Biochemist: The target is a bacterial L-dopachrome isomerase: MPMIEAKVTVELPAEKRDVLRAEFGKAISLMGKPESYLMVNLLDKQDLYFGGKKLDKGAYVEVKVLGGVDGGASGKMTARLCEILQKELGIPGNAVYVSYWGTANWGWNGGNF

The starting minibinder is: GESAEERRERFIEEYREEARRAIANLELYGYDPEDIREAIYTTYEDRLIIARHMGITGFTLEDYEDVINN

Backbone model:
């Protein structure tokens, strides 16, 4: 069970939101997680500061999963996410943080897995 | 409504369709067959957890093996 939250500095019109949702859905297989249970949250126009400076184009992405996070898999996911953000939004990789979070406790449909 | 057998068949079909798309994506990304097999197995494990949560029976390791071998 996966969740991706992306905070980006730029504005996201509807077409870009659809593309990002689709690309994140395809990419979640790198984490070994089913796209059909993926939740995506897209937050645009975010004020992001890095090293004390406001980012013109930047992103912070959180990838949360039920279970553990494999370092090899997450490394590949980071590279793919950076490719997607560069291609679709022009956000350079040096303005992208991605963090990974695994947990044993995941609720859905009124209960925990 | 939907019978227990119909629910099981739909669940298995949804897994197979999703797993084949995931395999295709990993192949496009350039992963070798062993890495793909491991990632799809992790996806199967999540689906098994979902099946248990939904009370679906008859979703088994054979369904994983069928996907990766066909």
């Amino acid at each position: 069970m996966p969740m991706i939250e992306a905070k980006v500095t730029v504005e996201l019109p509807a077409e870009k939101r659809d593309v990002l949702r689709a690309e994140f859905g395809k990419a979640i297989s790198l984490m070994g997680k089913p796209e059909s249970y993926l939740m995506v949250n897209l937050l645009d126009k975010q004020d992001l500061y890095f090293g004390g400076k406001k980012l013109d184009k930047g992103a912070y992405v959180e990838v949360k999963v039920l279970g553990g996070v494999d370092g090899g898999a997450s490394g590949k996911m980071t590279a793919r996410l950076c490719e997607i953000l560069q291609k679709e939004l022009g956000i350079p990789g040096n303005a992208v943080y991605v963090s990974y979070w695994g947990t044993a406790n995941w609720g859905w449909n009124g209960g925990n897995f | 409504g939907e019978s227990a057998e119909e629910r099981r068949e739909r669940f298995i079909e949804e897994y197979r369709e999703e797993a084949r798309r995931a395999i295709a994506n990993l192949e496009l990304y350039g992963y070798d067959p062993e890495d793909i097999r491991e990632a799809i197995y992790t996806t199967y494990e999540d689906r098994l957890i979902i099946a248990r949560h939904m009370g679906i029976t008859g979703f088994t390791l054979e369904d994983y093996e069928d996907v990766i071998n066909n």

Structural biologist: Every structure and outcome here is computed, with no experimental confirmation.

Biochemist: The first round changes binder Tyr29 to Arg and Thr42 to Ser. The tyrosine rests on target Leu30 and Arg80, the threonine on target Gly32. Is the variant a stronger or weaker candidate?

Structural biologist: Stronger, by prediction, so it becomes the template for further substitutions. Ser42 keeps the glycine contact. Arg29 lies against target Arg80 despite their like charges, so the contacts don't explain the gain.

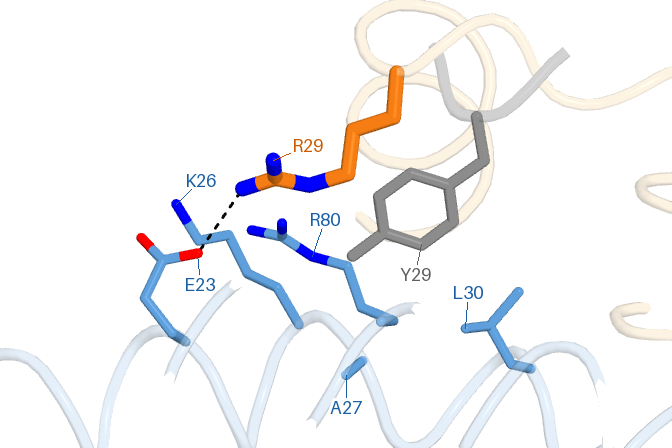
Binder Tyr29 to Arg, old side chain gray and new orange, with target Glu23, Lys26, Ala27, Leu30 and Arg80 in blue. The close-ups each come from a single predicted structure, whose polar contacts are dashed; the text follows the consensus of the predictions, so the two can differ.

Biochemist: Binder Asp35, in the second helix, forms a salt bridge with target Lys76. Weaker or stronger with Asp35 to Pro?

Structural biologist: Far weaker in the prediction, with no reliable placement of the binder. Proline removes the charge and may distort the helix. The template stays.

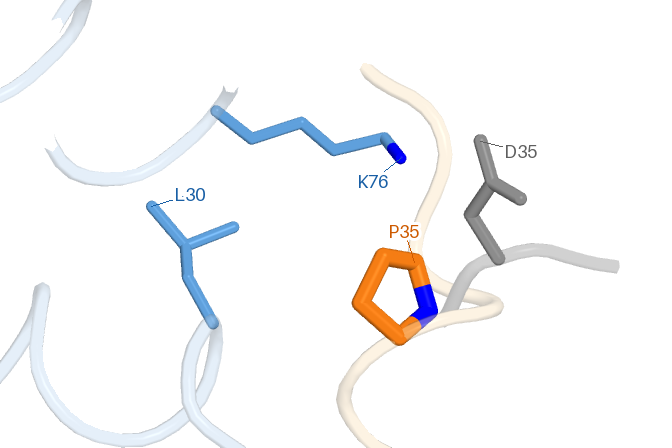
Asp35 to Pro, overlaid on the earlier pose, with target Leu30 and Lys76.

Biochemist: Binder Tyr31, in the loop, touches target Leu30. Which ranks higher, Tyr31 to Glu or the template?

Structural biologist: The variant is predicted to bind more strongly and is carried forward. Glu31 keeps that contact and pairs with target Lys76, which probably welcomes another acid alongside binder Asp35.

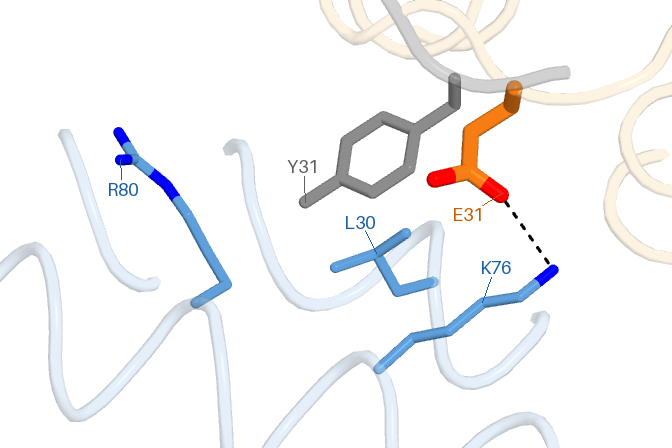
Tyr31 to Glu, with target Leu30, Lys76 and Arg80.

Biochemist: Binder Leu28 has no consistent target contact, while Arg47 hydrogen-bonds to target Ser36 and touches Tyr37. Is binding gained or reduced with Leu28 to Glu plus Arg47 to Tyr?

Structural biologist: Gained, by a large predicted margin, making this the template. Tyr47 lies on target Pro34, and Glu28 has no steady partner. Binder Arg21 now engages target Glu35 and Ser36, and binder Asn25 bonds to target Ser29. A ring against proline may seat the binder better, though neither substitution is tested alone.

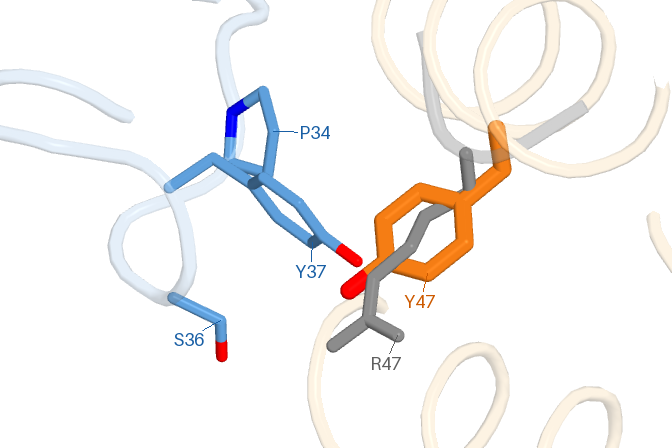
Arg47 to Tyr, with target Pro34, Ser36 and Tyr37.

Biochemist: Binder Thr43 hydrogen-bonds to the backbone of target Gly32, and Tyr47 covers target Pro34. Would ordering Thr43 to Gln with Tyr47 to Asn give me a better binder?

Structural biologist: No, a far worse one is expected. Gln43 reaches that proline but loses threonine's side-chain bond, and Asn47 only grazes it. The new bonds from binder Arg21 and Asn25 disappear, suggesting poorer seating.

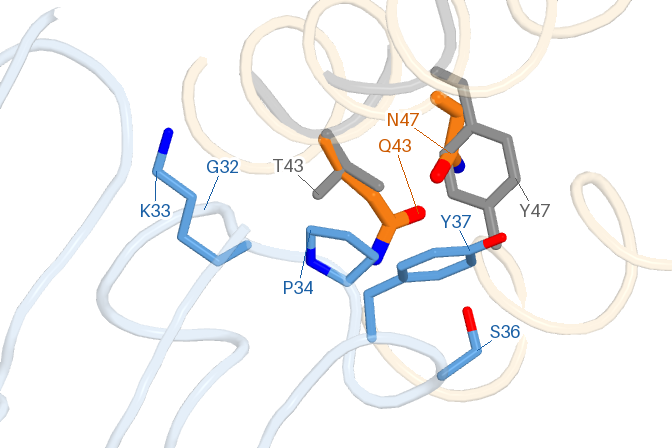
Thr43 to Gln and Tyr47 to Asn, with target Gly32, Pro34 and Ser36.

Biochemist: Binder Glu18, in the first helix, hydrogen-bonds to the target backbone at Glu35 and Ser36, and to that serine's hydroxyl. Asp35 pairs with target Lys76. Does Glu18 to Leu with Asp35 to Met improve on the template?

Structural biologist: No, predicted binding declines. Leu18 still touches target Pro34 and Glu35, and Met35 brushes target Leu30 and Lys76. Neither replaces the polar bonds, which is the likely cost.

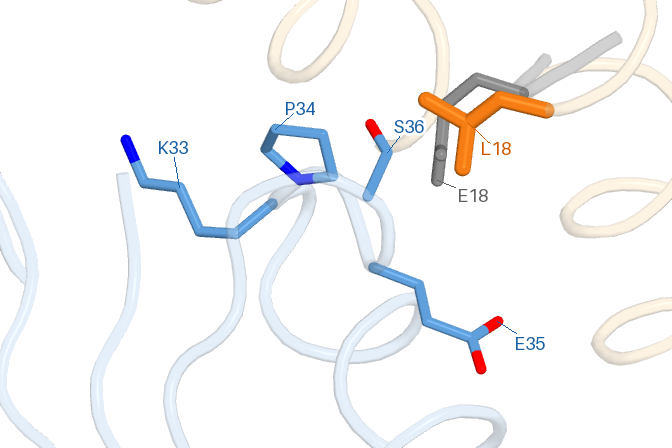
Glu18 to Leu, with target Lys33 through Ser36.

Biochemist: Binder Ala22 just reaches target Ser29. Would Ala22 to Leu make a stronger or weaker candidate?

Structural biologist: Weaker, the prediction suggests. Leucine makes fuller contact with that serine, but its bulk may fit poorly so close to the target.

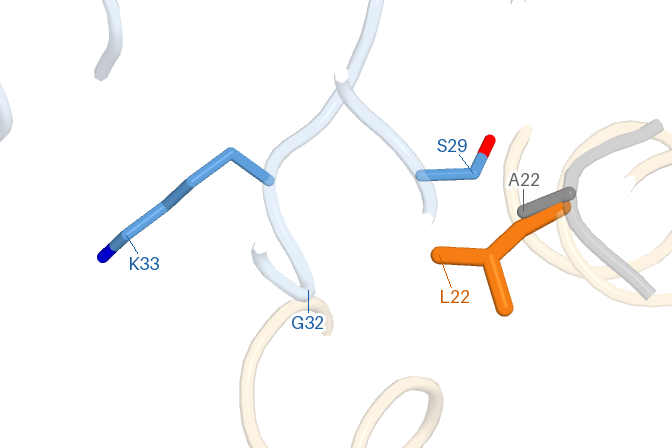
Ala22 to Leu, with target Ser29, Gly32 and Lys33.

Biochemist: In the current template, Arg29 touches target Leu30 and Arg80 and forms a salt bridge with Glu83. Binder Asp35 pairs with target Lys76. Weaker or stronger with Arg29 to Lys and Asp35 to Thr?

Structural biologist: Weaker, as modelled. Lys29 stays beside the target's positive Arg80 without the compensating bridge, and Thr35 hardly reaches target Lys76. Either lost charge pair could be responsible.

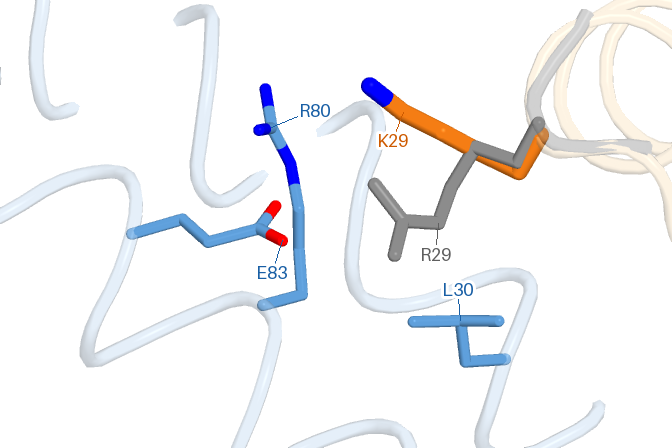
Arg29 to Lys, with target Leu30, Arg80 and Glu83.

Biochemist: Binder Glu18 holds the target loop at Glu35 and Ser36, while Glu31 pairs with target Lys76. How does Glu18 to Arg with Glu31 to Gly rank against the template?

Structural biologist: The template is predicted to bind far more strongly, and the variant's position is uncertain. Arginine is probably a poor partner for backbone amides, and glycine offers the lysine no charge.

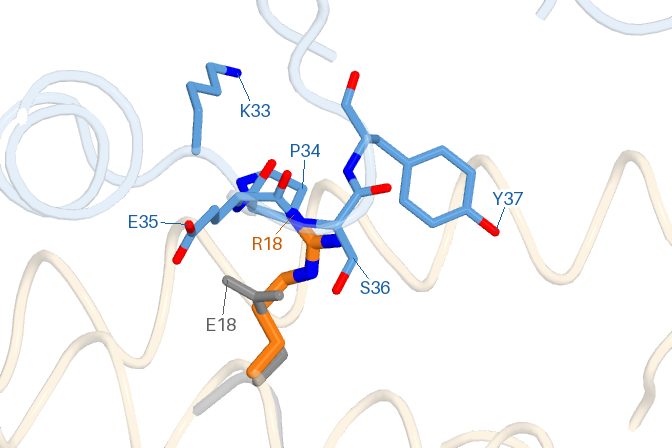
Glu18 to Arg, overlaid on the earlier pose, with target Lys33 through Tyr37.

Biochemist: Is binding gained or reduced with Glu18 to Asn and Arg29 to Lys, replacing the binder's partners for that loop and for target Glu83?

Structural biologist: Greatly reduced, in the prediction. Asn18 bonds to target Ser36 but misses the backbone, perhaps for lack of reach, and Lys29 loses the salt bridge. Binder Arg21 and Asn25 also lose hydrogen bonds.

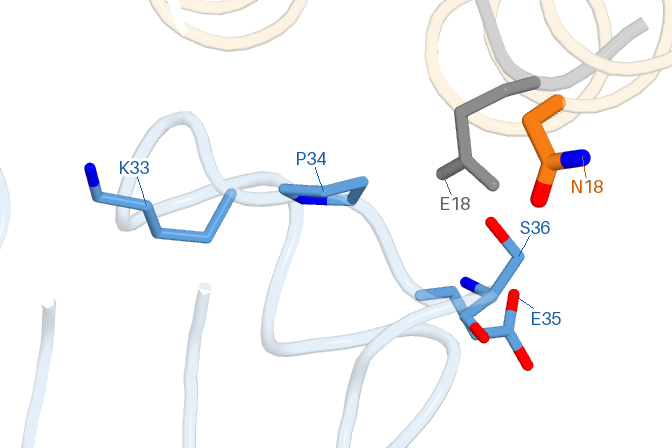
Glu18 to Asn, with target Lys33 through Ser36.

Biochemist: Binder Arg21 pairs with target Glu35 and bonds to Ser36, while binder Met54 skims target Tyr37 and Trp108. Would ordering Arg21 to Tyr with Met54 to Val get me a better binder?

Structural biologist: No, an equivalent one is expected, so the template stays. Tyr21 touches and hydrogen-bonds to target Glu35, and Val54 rests against target Trp108. These contacts may offset the loss of arginine's.

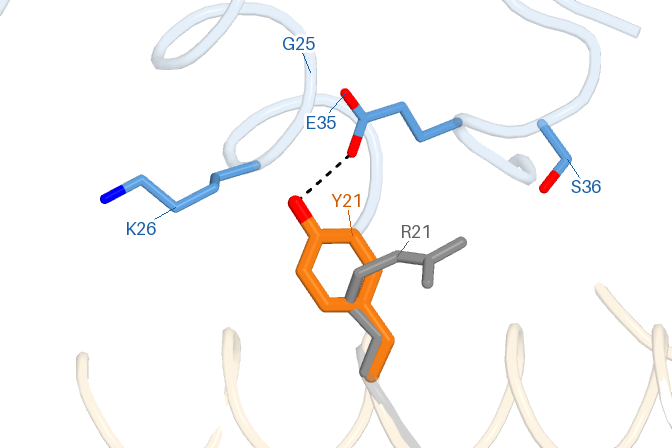
Arg21 to Tyr, with target Gly25, Lys26, Glu35 and Ser36.

Biochemist: Binder Glu18 bonds to target Glu35 and Ser36, and Ala22 sits by target Ser29. Has binding improved with Glu18 to Asp plus Ala22 to Arg?

Structural biologist: No, computed binding falls sharply, and no dependable pose emerges. Aspartate keeps the charge but may be too short, while arginine may crowd a site where leucine also fares poorly.

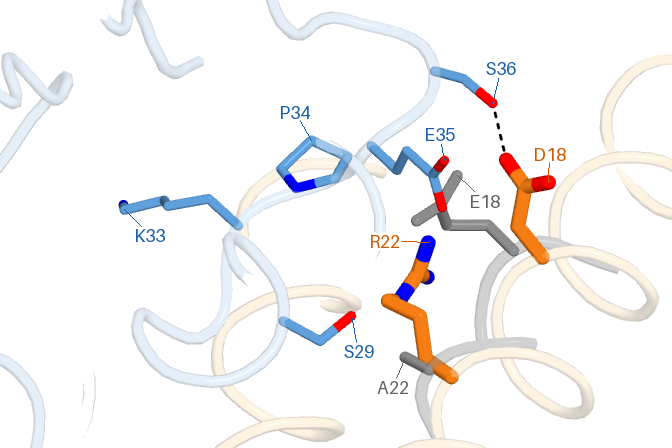
Glu18 to Asp and Ala22 to Arg, with target Ser29 and Lys33 through Ser36.

Biochemist: This round combines Arg29 to Lys with Asp35 to Lys, at the binder's bridges to target Glu83 and Lys76. A stronger or weaker candidate?

Structural biologist: Weaker, by prediction. Both bridges vanish, and binder Glu31 slips off target Leu30. Lys35 makes only glancing contact with target Lys76, which probably repels it.

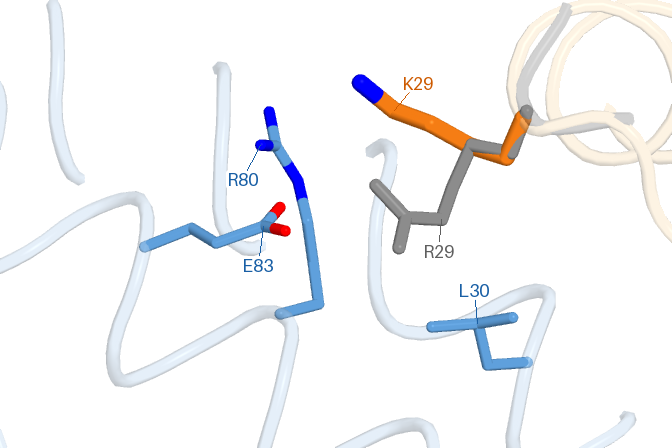
Arg29 to Lys, with target Leu30, Arg80 and Glu83.

Biochemist: Weaker or stronger with Glu18 to Ser alone, where the binder grips target Glu35 and Ser36?

Structural biologist: Weaker, as modelled. Ser18 scarcely reaches target Ser36, and binder Arg21 and Asn25 lose hydrogen bonds too. This isolated change suggests that glutamate also steadies its neighbours along the helix.

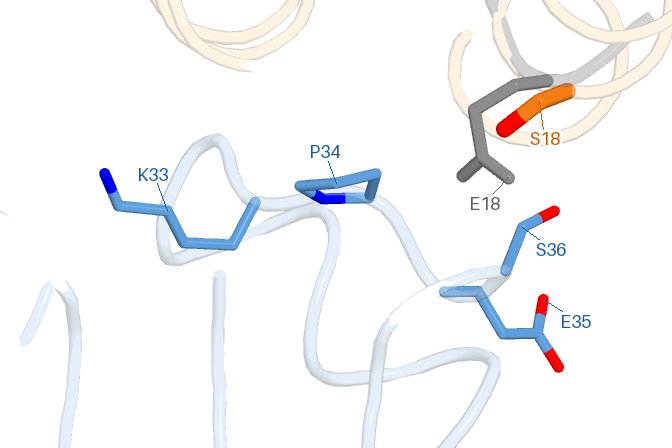
Glu18 to Ser, with target Lys33 through Ser36.

Biochemist: Binder Ala39 lightly touches target Ser29 and Gly32. Combine Ala39 to Val with Glu18 to Asn at that same loop grip: which binds more strongly, variant or template?

Structural biologist: The template, by a wide predicted margin. Asn18 retains only the bond to target Ser36, and Val39 adds just a faint contact with target Leu30. The lost backbone bonds probably matter, though valine may contribute.

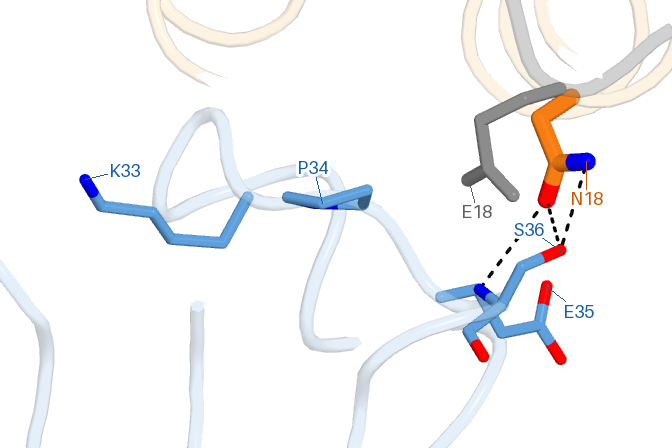
Glu18 to Asn, with target Lys33 through Ser36.

Biochemist: Binder Ile49 nestles against target Met1, Leu66 and Phe113. Is binding gained or reduced with Ile49 to Thr?

Structural biologist: Neither; predicted binding is about the same, and the template keeps isoleucine. Thr49 touches only the phenylalanine, so the other contacts seem to add little.

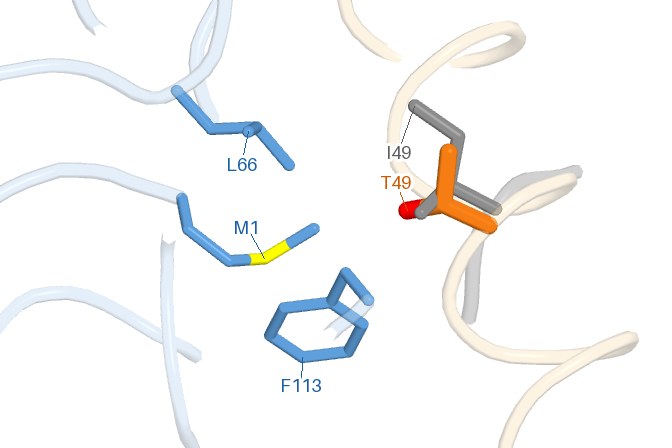
Ile49 to Thr, with target Met1, Leu66 and Phe113.

Biochemist: Binder Arg21 engages target Glu35 and Ser36, and Ile50 lies on target Met1 and Tyr37. Would ordering Arg21 to Asn with Ile50 to Asp give me something better?

Structural biologist: No, a far worse binder is predicted. Asn21 has no lasting contact, and Asp50 hydrogen-bonds to the tyrosine but leaves the methionine. Placing a charge on that hydrophobic surface is probably costly, but the two effects aren't separated.

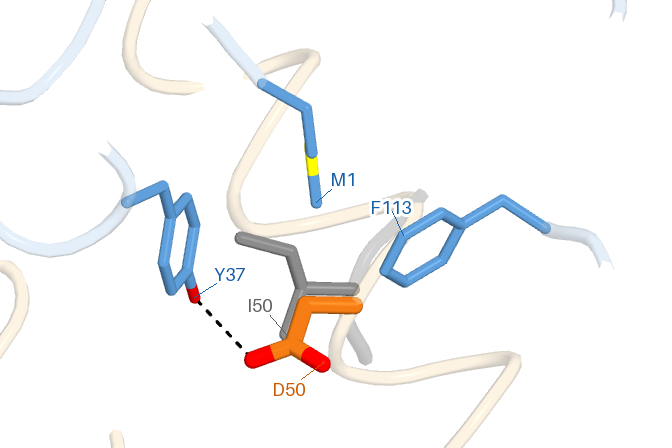
Ile50 to Asp, with target Met1, Tyr37 and Phe113.

Biochemist: Binder His53 touches target Trp108, Gly111 and Phe113 and bonds to the tryptophan's backbone. Arg29 pairs with target Glu83. Does Arg29 to Lys with His53 to Glu improve binding?

Structural biologist: No, modelled binding declines. Glu53 keeps the aromatic contacts but loses the glycine and the backbone bond, while Lys29 again lacks its bridge. Either loss could explain it.

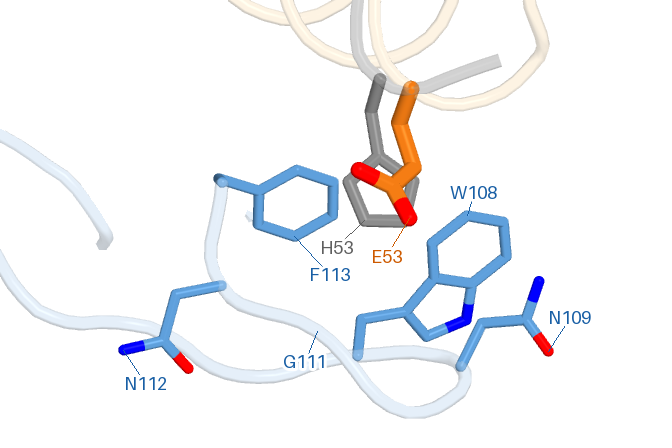
His53 to Glu, with target Trp108, Gly111 and Phe113.

Biochemist: Which design comes out best?

Structural biologist: The template from round four, carrying Leu28 to Glu, Tyr29 to Arg, Tyr31 to Glu, Thr42 to Ser and Arg47 to Tyr. It has a confidently modelled interface and is predicted to bind far better than the start.

Its sequence is: GESAEERRERFIEEYREEARRAIANLEERGEDPEDIREAIYSTYEDYLIIARHMGITGFTLEDYEDVINN

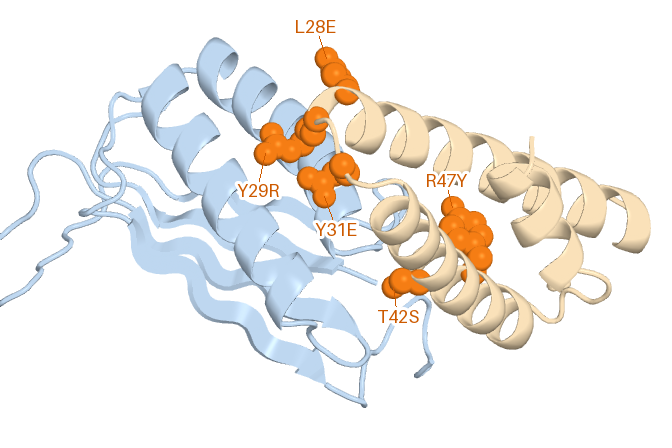
The whole complex, target pale blue and binder pale orange, with side chains that differ from the start as orange spheres.

Biochemist: So what does this target want from a binder?

Structural biologist: The predictions favor glutamate at binder position 18, long enough to accept hydrogen bonds from the target backbone at Glu35 and Ser36. They favor acids at 31 and 35 around target Lys76 and, judging from paired substitutions, arginine at 29 for target Glu83 and tyrosine at 47 for target Pro34.

Along the second helix, the best design keeps small hydroxyl side chains at 42 and 43 by target Gly32, hydrophobic Ile50 on target Met1 and Tyr37, and His53 against target Trp108. Binder Asn25, Leu26 and Asp46 also make contacts but are never varied. Position 49 tolerates threonine, and 21 accepts tyrosine alongside Val54.

The predictions argue against replacing binder Glu18, adding bulk at 22 or putting proline at 35 and, less directly, against lysine at 29 or an acid at 50.